# Notebook: a nanobody against the DUF7768 domain-containing protein

Target, the bacterial DUF7768 domain-containing protein: MEKALAYVCCPSDAGKAKMQKYCRKIYELGYVPICPQFGFSPFLNEGEAEDMQAFQRMSHMVLRRCRMVVVCGKEMTGTMNTEISMADRLHIICTTLDGLIRIKEAQ

Starting nanobody: QVQLVESGGGLVQAGGSLRLSCAASGYTYRILEEGWYRQAPGKERELVAGIIISGGLTYYADSVKGRFTISRDNAKNTVYLQMNSLKPEDTAVYYCAAEAVNRKVKEYWGQGTQVTVSS

This is the structural model for those sequences.
């Protein structure tokens, strides 16, 4: 079976180190972490409204292709709530990173 | 705030069955996961079973696989634990827990319900 894609849902200002830790843990659990901040932010300009809209659109495009959305960390943002609501509408699994760990530890 | 209220505990003979319920209520919130944990006297609290609400994915501790079943009635916002083939080793206080999101990711716990399995 192909490994499932897991969308990393975390604050955009969580920082590279935290995002790397989340992605590493999801990878260790046997999933493919999809982190838009690593894929899209390096070539987009935060100061440009059009680029931020493009970031959001591209992030939603990849989210729709993921098997699950994984909420990482303890902080929530409006963007994260939008992503969770979108997953709910699309019947995409939504869990926390701690929940994902619990699933794997019980297997 | 999310409030979790467990019910259905009691005394049962070995080999018997019980069904625990956990009703969730509170402010506007989104529960992502629910689970049952148990704690016997002098022991650490341990996971028994869990469910990811979206998709209905369930998971179980090895000690209860095949005997216990977790399920959820989304309309009643209630999670159940059907416990079959009970053993004295299942004696514990059983707790319902939920992970929910609103302004933060938070974990909520019920007050617990006693399950006692006699020989």
């Amino acid at each position: 079976m192909e490994k499932a894609l897991a969308y990393v849902c975390c604050p955009s200002d969580a920082g590279k180190a935290k995002m790397q830790k989340y992605c590493r843990k999801i990878y260790e659990l046997g999933y493919v972490p999809i982190c838009p901040q690593f894929g899209f932010s390096p070539f987009l300009n935060e100061g440009e409204a059009e680029d931020m809209q493009a970031f959001q659109r591209m992030s939603h495009m990849v989210l729709r292709r993921c098997r699950m959305v994984v909420v990482c960390g303890k902080e929530m943002t409006g963007t994260m709530n939008t992503e969770i609501s979108m997953a709910d509408r699309l019947h995409i699994i939504c869990t926390t990173l701690d929940g994902l760990i619990r699933i794997k530890e019980a297997q | 705030q999310v409030q979790l209220v467990e019910s259905g505990g009691g005394l049962v003979q070995a080999g018997g069955s019980l069904r625990l319920s956990c009703a969730a209520s509170g402010y506007t919130y989104r529960i992502l996961e629910e689970g049952w944990y148990r704690q016997a006297p002098g022991k650490e609290r341990e996971l028994v079973a869990g469910i990811i609400i979206s998709g209905g994915l369930t998971y179980y501790a090895d000690s209860v696989k095949g005997r216990f079943t977790i399920s959820r009635d989304n309309a009643k916002n209630t999670v159940y634990l059907q416990m079959n083939s009970l053993k004295p080793e299942d004696t514990a206080v059983y707790y319902c827990a939920a992970e929910a999101v609103n302004r933060k990711v938070k974990e909520y716990w019920g007050q617990g319900t006693q399950v006692t399995v006699s020989s």

All structures here are computed, and every change in binding is a prediction, not a measurement.

## I52F

Against the target, I52F is predicted to make for a worse binder than the current lead, which at this point is the starting nanobody. Position 52 (counted sequentially along the chain) sits in CDR2, where the binder's I52 packs against the target's T95 and I103. F52 keeps both neighbors and adds I93. Elsewhere, the side chain of the binder's S54 trades a hydrogen bond to the backbone of C94 for one to the backbone of I92, and Y59 loses its packing on A106. The larger aromatic ring may be too bulky for this spot, although it gains a contact. I52 stays.

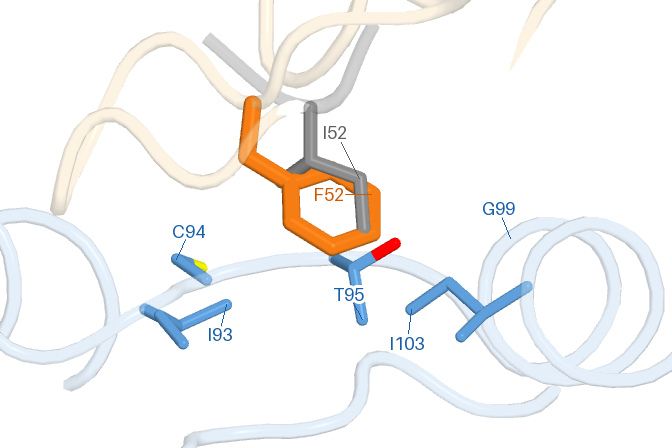
Close-up of I52F, with the old side chain in gray, the new one in orange and target residues I93, C94, T95, G99 and I103 in blue. These views use one predicted model apiece and draw its polar contacts as dashes; only those that persist from model to model count as bonds in the text.

## K104R

For the K104R variant, the predicted binding affinity improves. K104 lies in CDR3 and forms a salt bridge with the target's E75. R104 forms the same salt bridge, so the attraction between opposite charges is preserved. The only other change is at S54, whose side chain now hydrogen bonds to the backbone of I92 instead of C94. Arginine can make more hydrogen bonds to a carboxylate than lysine can, which may be why it suits E75 better, though the contact list itself shows no added bond. K104R is carried forward, and the current lead now has R104.

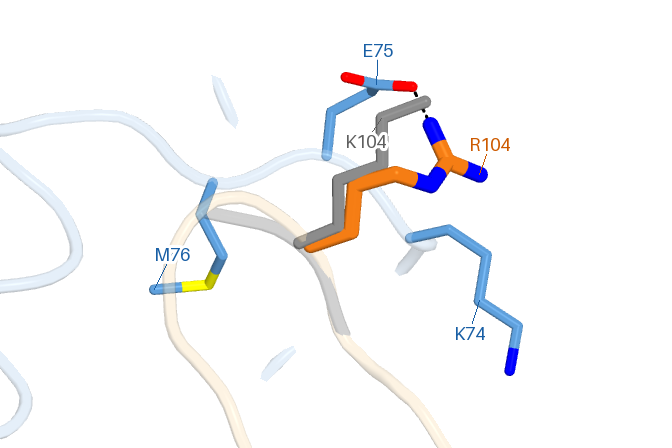
Close-up of K104R, with target residues K74, E75 and M76.

## S54G + V105I

The S54G + V105I variant's predicted binding to the target underperforms the current lead. In CDR2, the S54 side chain had been hydrogen bonded to the backbone of the target's I92; G54 has no side chain to do this and only grazes I93 and C94. In CDR3, V105 packs on K74 and M76 while its own backbone pairs with the backbone of K74. I105 keeps the backbone pairing and the M76 contact, gives up packing on K74, and reaches V71 and T96. The lost S54 hydrogen bond is a plausible cost, but the two substitutions came together and their effects cannot be separated. Neither is kept.

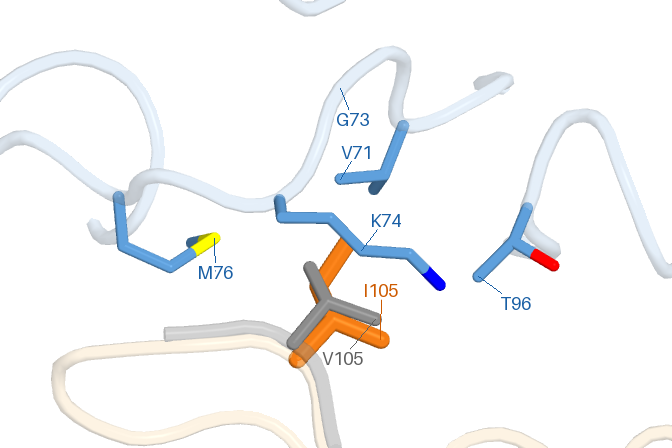
Close-up of the V105I half of the pair, with target residues V71, G73, K74, M76 and T96.

## Y59E

Logged Y59E. Predicted affinity for the target: far worse. Y59, in CDR2, lays its aromatic side chain against the target's R102, I103 and A106. With glutamate there, the model finds no position it can trust for the side chain, and all three contacts disappear. One might hope for a salt bridge between E59 and R102, but none is predicted. A short, charged side chain is probably a poor substitute for a broad aromatic one beside I103 and A106. The current lead keeps Y59.

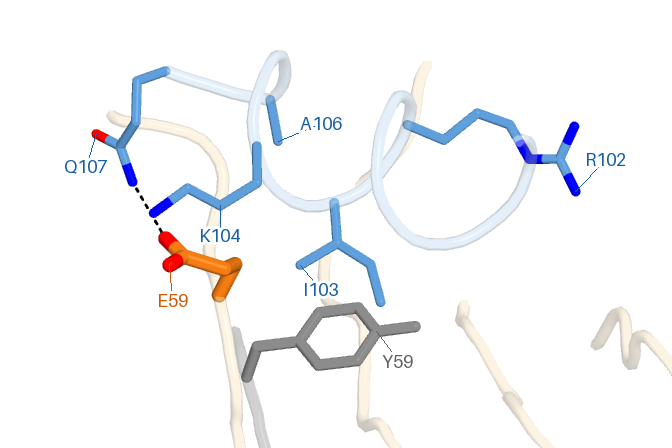
Close-up of Y59E, with target residues R102, I103, K104, A106 and Q107.

## E33R

When E33R is modeled, the complex with the target is predicted to be destabilized. E33 is a CDR1 residue that hydrogen bonds to the target's T95 and forms a salt bridge with R102. R33 does neither: it rests on G99 and places a positive charge close to the positive charge of R102. The disturbance spreads, as the binder's E99 loses its own salt bridge with R102 and L57 no longer packs on I93, while S54 gains packing on C94. Swapping attraction for repulsion next to R102 is the likely cause. E33 remains in the lead.

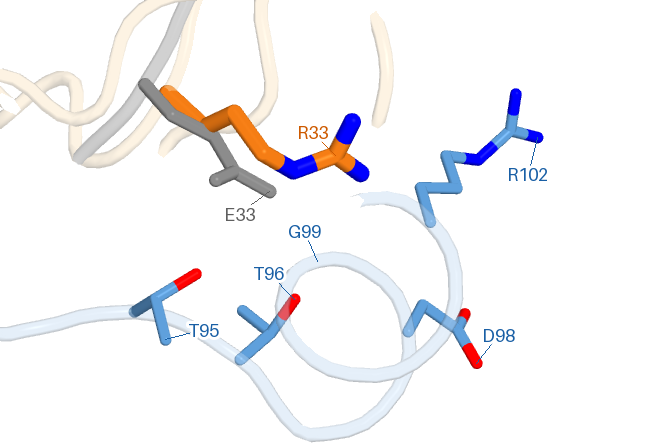
Close-up of E33R, with target residues T95, T96, D98, G99 and R102.

## V105M

Applied to this binder, V105M is predicted to be neutral for binding the target. The backbone of residue 105 still pairs with the backbone of K74, and the side chain still packs on K74. What changes is the other neighbor: V105 touches M76, whereas M105 touches T96. Both side chains are nonpolar and of at least moderate size, which may be why one can stand in for the other here. With no predicted gain, the current lead retains V105.

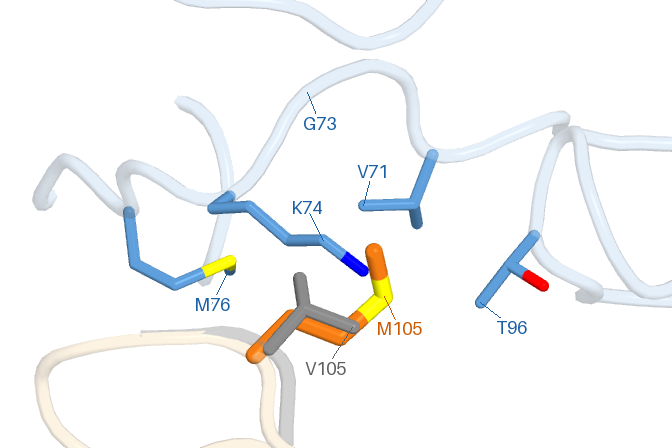
Close-up of V105M, with target residues V71, G73, K74, M76 and T96.

## V105E

Against the target, V105E is predicted to make for a much worse binder. The same CDR3 position now receives a negative charge. V105's packing on K74 and M76 is lost, as is the backbone pairing with K74, because the model cannot settle residue 105 in any reliable position. The nearby K74 is positively charged, yet no salt bridge to it appears. A charged group is probably ill suited to a place where the valine packs against M76. V105 is kept.

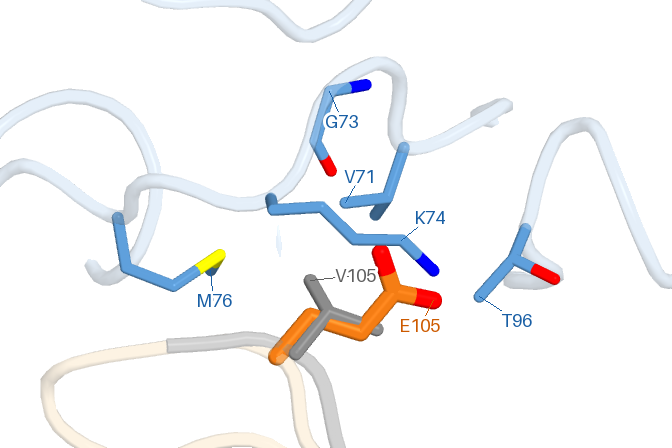
Close-up of V105E, with target residues V71, G73, K74, M76 and T96.

## Y59M

For the Y59M variant, the predicted binding affinity declines sharply. Methionine is nonpolar and fairly long, but M59 packs only on the target's I103, giving up the R102 and A106 contacts that Y59 makes. Other parts of the interface shift too. L32 gains packing on C94 and T95, and E33 gains packing on T95, but E33 loses its salt bridge with R102 and S54 its hydrogen bond to the backbone of I92. Methionine lacks the flat aromatic surface of tyrosine, which may be what this position needs. The lead is unchanged.

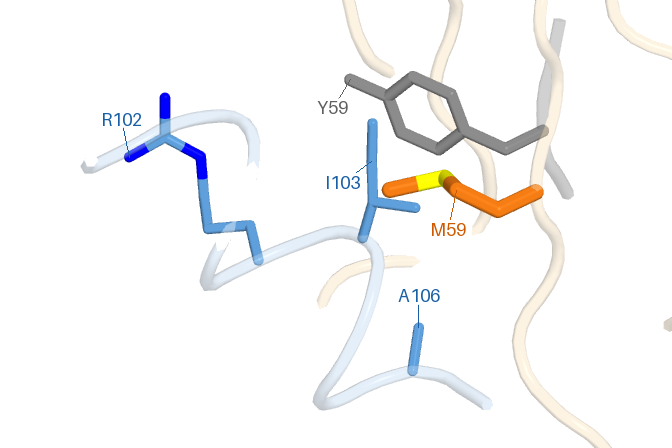
Close-up of Y59M, with target residues R102, I103 and A106.

## E33L

The E33L variant's predicted binding to the target underperforms the current lead. This substitution removes the charge at position 33 without reversing it. L33 only brushes T95, T96, G99 and R102, replacing the hydrogen bond to T95 and the salt bridge with R102 that E33 provides. L32 gains packing on C94, and the S54 side chain bonds to the backbone of C94 instead of I92, while L57 loses I93 and Y59 loses R102. A nonpolar side chain cannot answer the charge of R102, a likely reason for the decline. E33 stays.

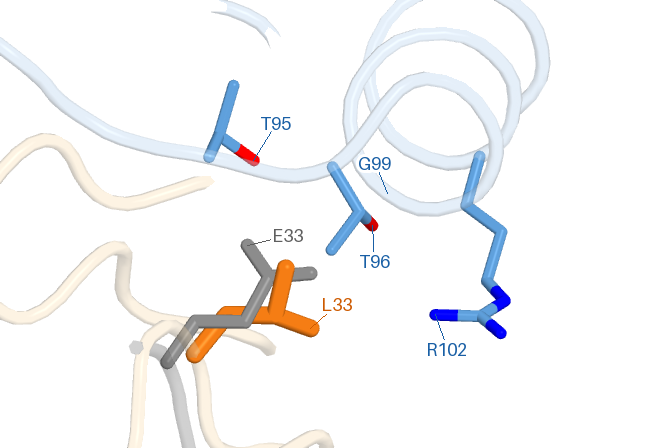
Close-up of E33L, with target residues T95, T96, G99 and R102.

## G55L

Logged G55L. Predicted affinity for the target: far worse. G55, in CDR2, merely skims the target's H91, I92 and I93. L55 packs properly on H91 and I93, so at the substituted position itself contact increases. Nearby, the S54 side chain moves its hydrogen bond from the backbone of I92 to that of C94, and L57 stops packing on I93. The added bulk may crowd the loop, but the contacts alone do not account for so large a predicted loss. The current lead keeps G55.

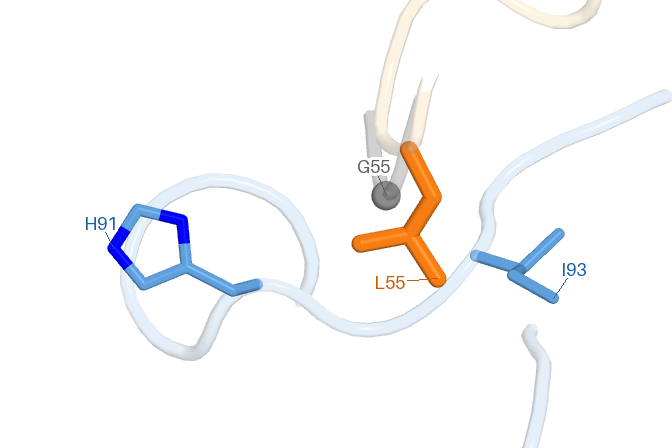
Close-up of G55L, with target residues H91 and I93.

## Y59I

When Y59I is modeled, the complex with the target is predicted to be strongly destabilized. I59 packs on the target's I103 but not on R102 or A106, leaving one of the three contacts made by Y59. L32 gains packing on C94, and E33 gains packing on T95 and a hydrogen bond to the backbone of T96. Against that, S54 loses its hydrogen bond to the backbone of I92, L57 its packing on I93, and E99 its packing on T96. As an aliphatic side chain, isoleucine offers I103 a nonpolar partner but no aromatic ring, and that seems not to be enough. Y59 is retained.

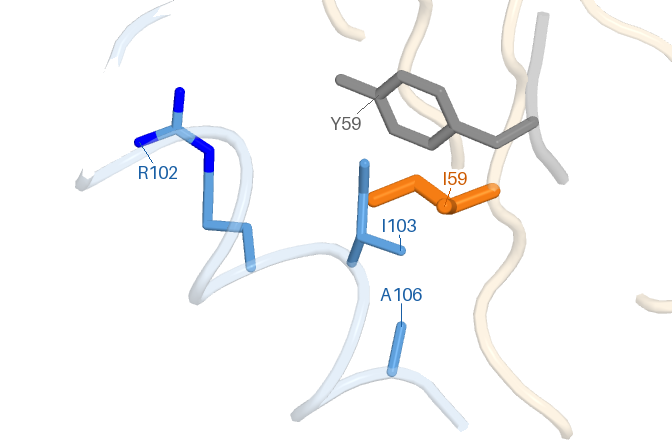
Close-up of Y59I, with target residues R102, I103 and A106.

## I52S

Applied to this binder, I52S is predicted to be highly detrimental to binding the target. In the current lead, I52 packs on the target's I93, T95 and I103. Serine is smaller and polar, and the model gives S52 no dependable placement, so those contacts vanish. Losing nonpolar surface next to two isoleucines is the probable reason. I52 remains.

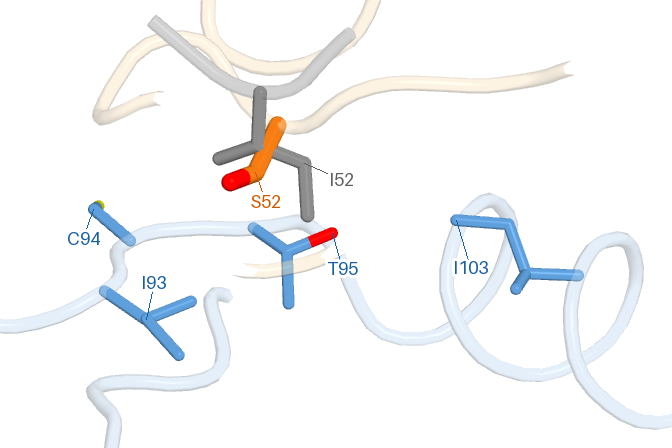
Close-up of I52S, with target residues I93, C94, T95 and I103.

## V105A

Against the target, V105A is predicted to make for a much worse binder. Alanine is nonpolar like valine but smaller. V105 packs on K74 and M76 and pairs with K74 through its backbone; A105 is not modeled in a trustworthy position, and none of these contacts survives. The side chain may simply be too small to hold this part of CDR3 against the target. V105 stays in the lead.

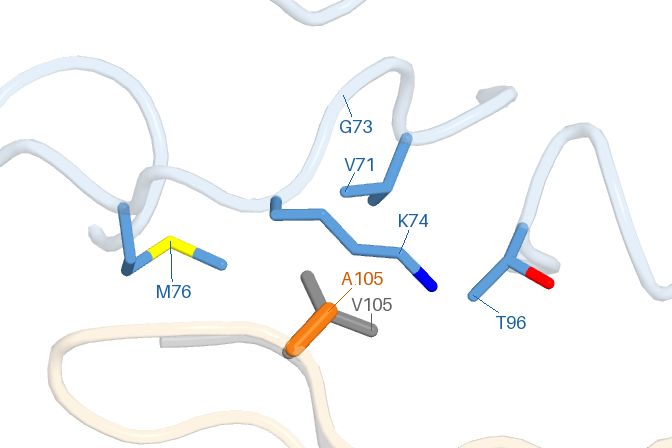
Close-up of V105A, with target residues V71, G73, K74, M76 and T96.

## R30W

For the R30W variant, the predicted binding affinity declines. R30, in CDR1, packs on the target's I84 and S85 and also hydrogen bonds to S85. W30 keeps the packing on both and extends it to D88, but the hydrogen bond is gone. Tryptophan also removes a positive charge close to the negatively charged D88, and its larger surface does not appear to make up for the lost polar interactions. The current lead keeps R30.

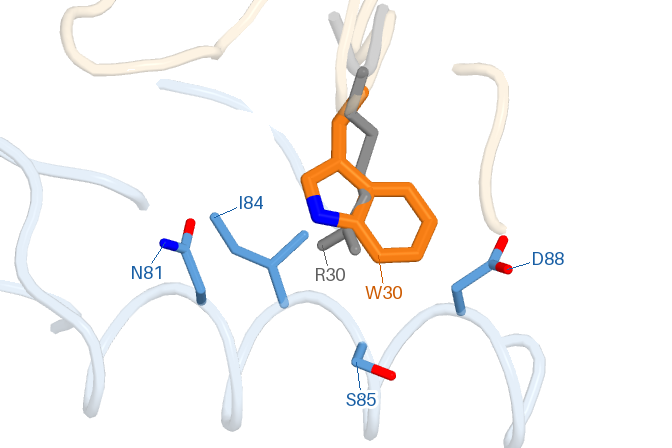
Close-up of R30W, with target residues N81, I84, S85 and D88.

## L32P

The L32P variant's predicted binding to the target falls far short of the current lead. L32, in CDR1, makes only light contact with the target's V71, I84, C94 and T96. P32 has no position the model can commit to. Since so little direct contact was at stake, the contacts do not explain a loss of this size. Proline restricts the backbone, so a change in the shape of the loop is one possibility. L32 is kept.

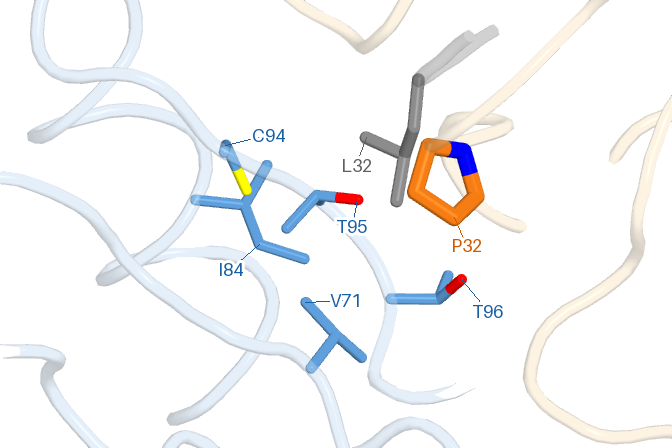
Close-up of L32P, with target residues V71, I84, C94, T95 and T96.

## I52F, on the lead with R104

Logged I52F once more, now beside R104. Predicted affinity for the target: far worse. F52 packs on I93, T95 and I103, exactly the residues I52 already touches in this lead. The one listed loss is the hydrogen bond between the binder's E33 and T95. That seems too little to explain the size of the decline; as before, the extra bulk of the ring may be poorly tolerated. I52 stays.

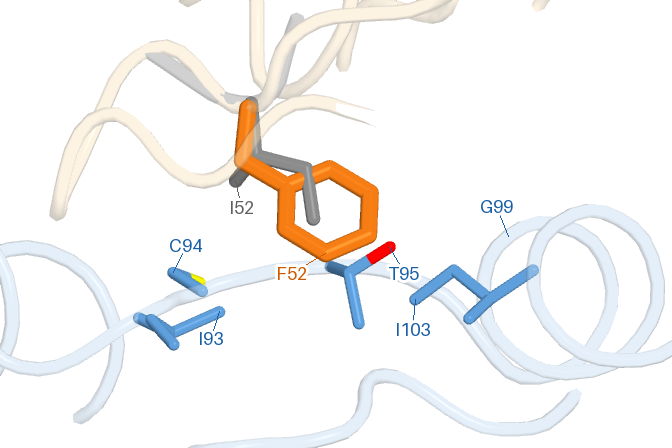
Close-up of I52F on the lead with R104, with target residues I93, C94, T95, G99 and I103.

## I52S + S54Q

When I52S + S54Q is modeled, the complex with the target is predicted to be strongly destabilized. Neither S52 nor Q54 settles into a reliable position. The packing of I52 on I93, T95 and I103 is lost, along with the hydrogen bond from the S54 side chain to the backbone of I92. I52S alone was already predicted to be far worse, so the loss of nonpolar packing may suffice, and this pair says little about S54Q by itself. Neither substitution is kept.

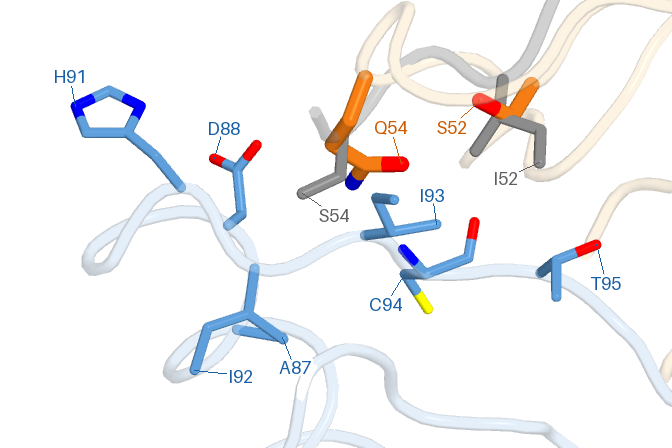
Close-up of I52S + S54Q, with target residues A87, D88, H91, I92, I93, C94 and T95.

## E107F

Applied to this binder, E107F is predicted to be beneficial for binding the target. Position 107 is near the end of CDR3, and both E107 and F107 do no more than skim the target's R102. The listed gain is at a distance: the S54 side chain adds a hydrogen bond to the backbone of A87. Aromatic rings can sit favorably beside arginine, but with contact this light the cause remains uncertain. E107F is carried forward, joining R104 in the current lead.

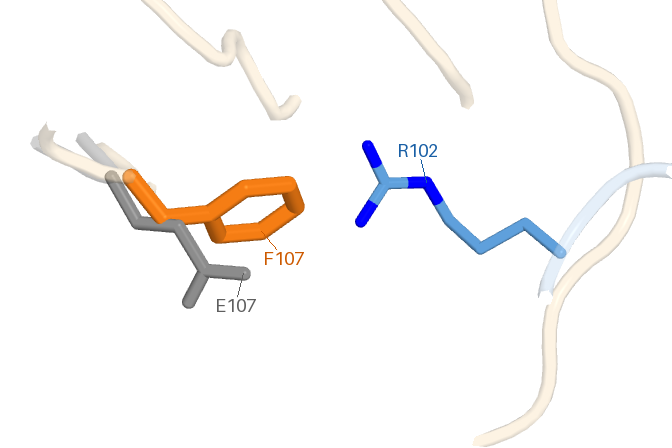
Close-up of E107F, with target residue R102.

## Y29E + N102G

Against the target, Y29E + N102G is predicted to make for a better binder. Y29, in CDR1, has no steady contact with the target, and neither does E29. In CDR3, N102 lightly touches M76 and N81, while G102 touches only M76, just as lightly. The contacts therefore do not explain the improvement, and the pair does not show which substitution matters. Both are carried forward.

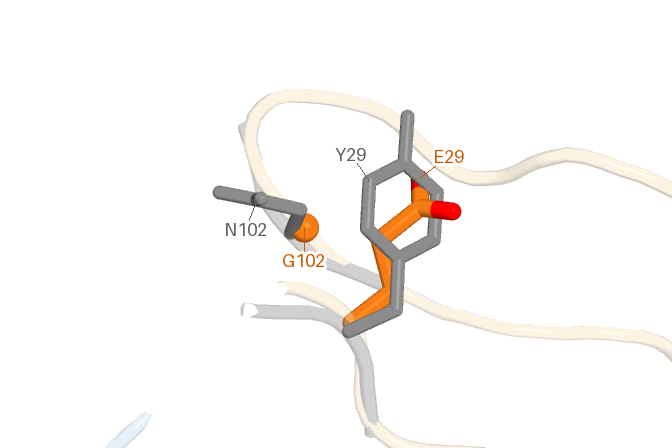
Close-up of Y29E + N102G, where no target residue is close enough to be drawn.

## The final design

The overall best is this last lead, which carries Y29E, N102G, K104R and E107F and is predicted to bind far better than the starting nanobody.

Final nanobody: QVQLVESGGGLVQAGGSLRLSCAASGYTERILEEGWYRQAPGKERELVAGIIISGGLTYYADSVKGRFTISRDNAKNTVYLQMNSLKPEDTAVYYCAAEAVGRRVKFYWGQGTQVTVSS

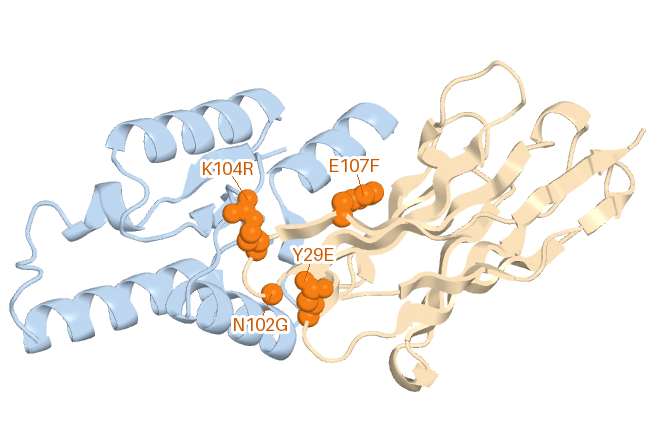
The whole final complex, with the target in pale blue, the binder in pale orange and the side chains that differ from the start as orange spheres.

## What this target wants from a binder

The predictions favor a nonpolar center with charged partners around it. At position 52, a mid-sized aliphatic side chain suits I93 and T95: serine is predicted to be far worse, and phenylalanine worse both times. Position 59 favors tyrosine against R102 and I103, since glutamate, methionine and isoleucine all fare far worse. Position 105 favors a nonpolar side chain larger than alanine. Valine and methionine are predicted to be equivalent, glutamate and alanine fail badly, and isoleucine was seen only alongside S54G.

Charge should complement the target. A negative residue at 33 answers R102, and both arginine and leucine there are predicted to weaken binding. A positive residue at 104 answers E75, with arginine favored over lysine. Arginine at 30 serves S85 and, in the final model, D88; tryptophan is predicted to be worse.

In the CDR loops, the predictions advise against leucine at 55 and proline at 32. Serine at 54 looks useful for its hydrogen bonds to the target's backbone, but it was replaced only in pairs, so that lesson is tentative. Phenylalanine at 107 is favored for reasons the contacts leave unclear, and the benefit of E29 with G102 belongs to the pair until each is tried alone.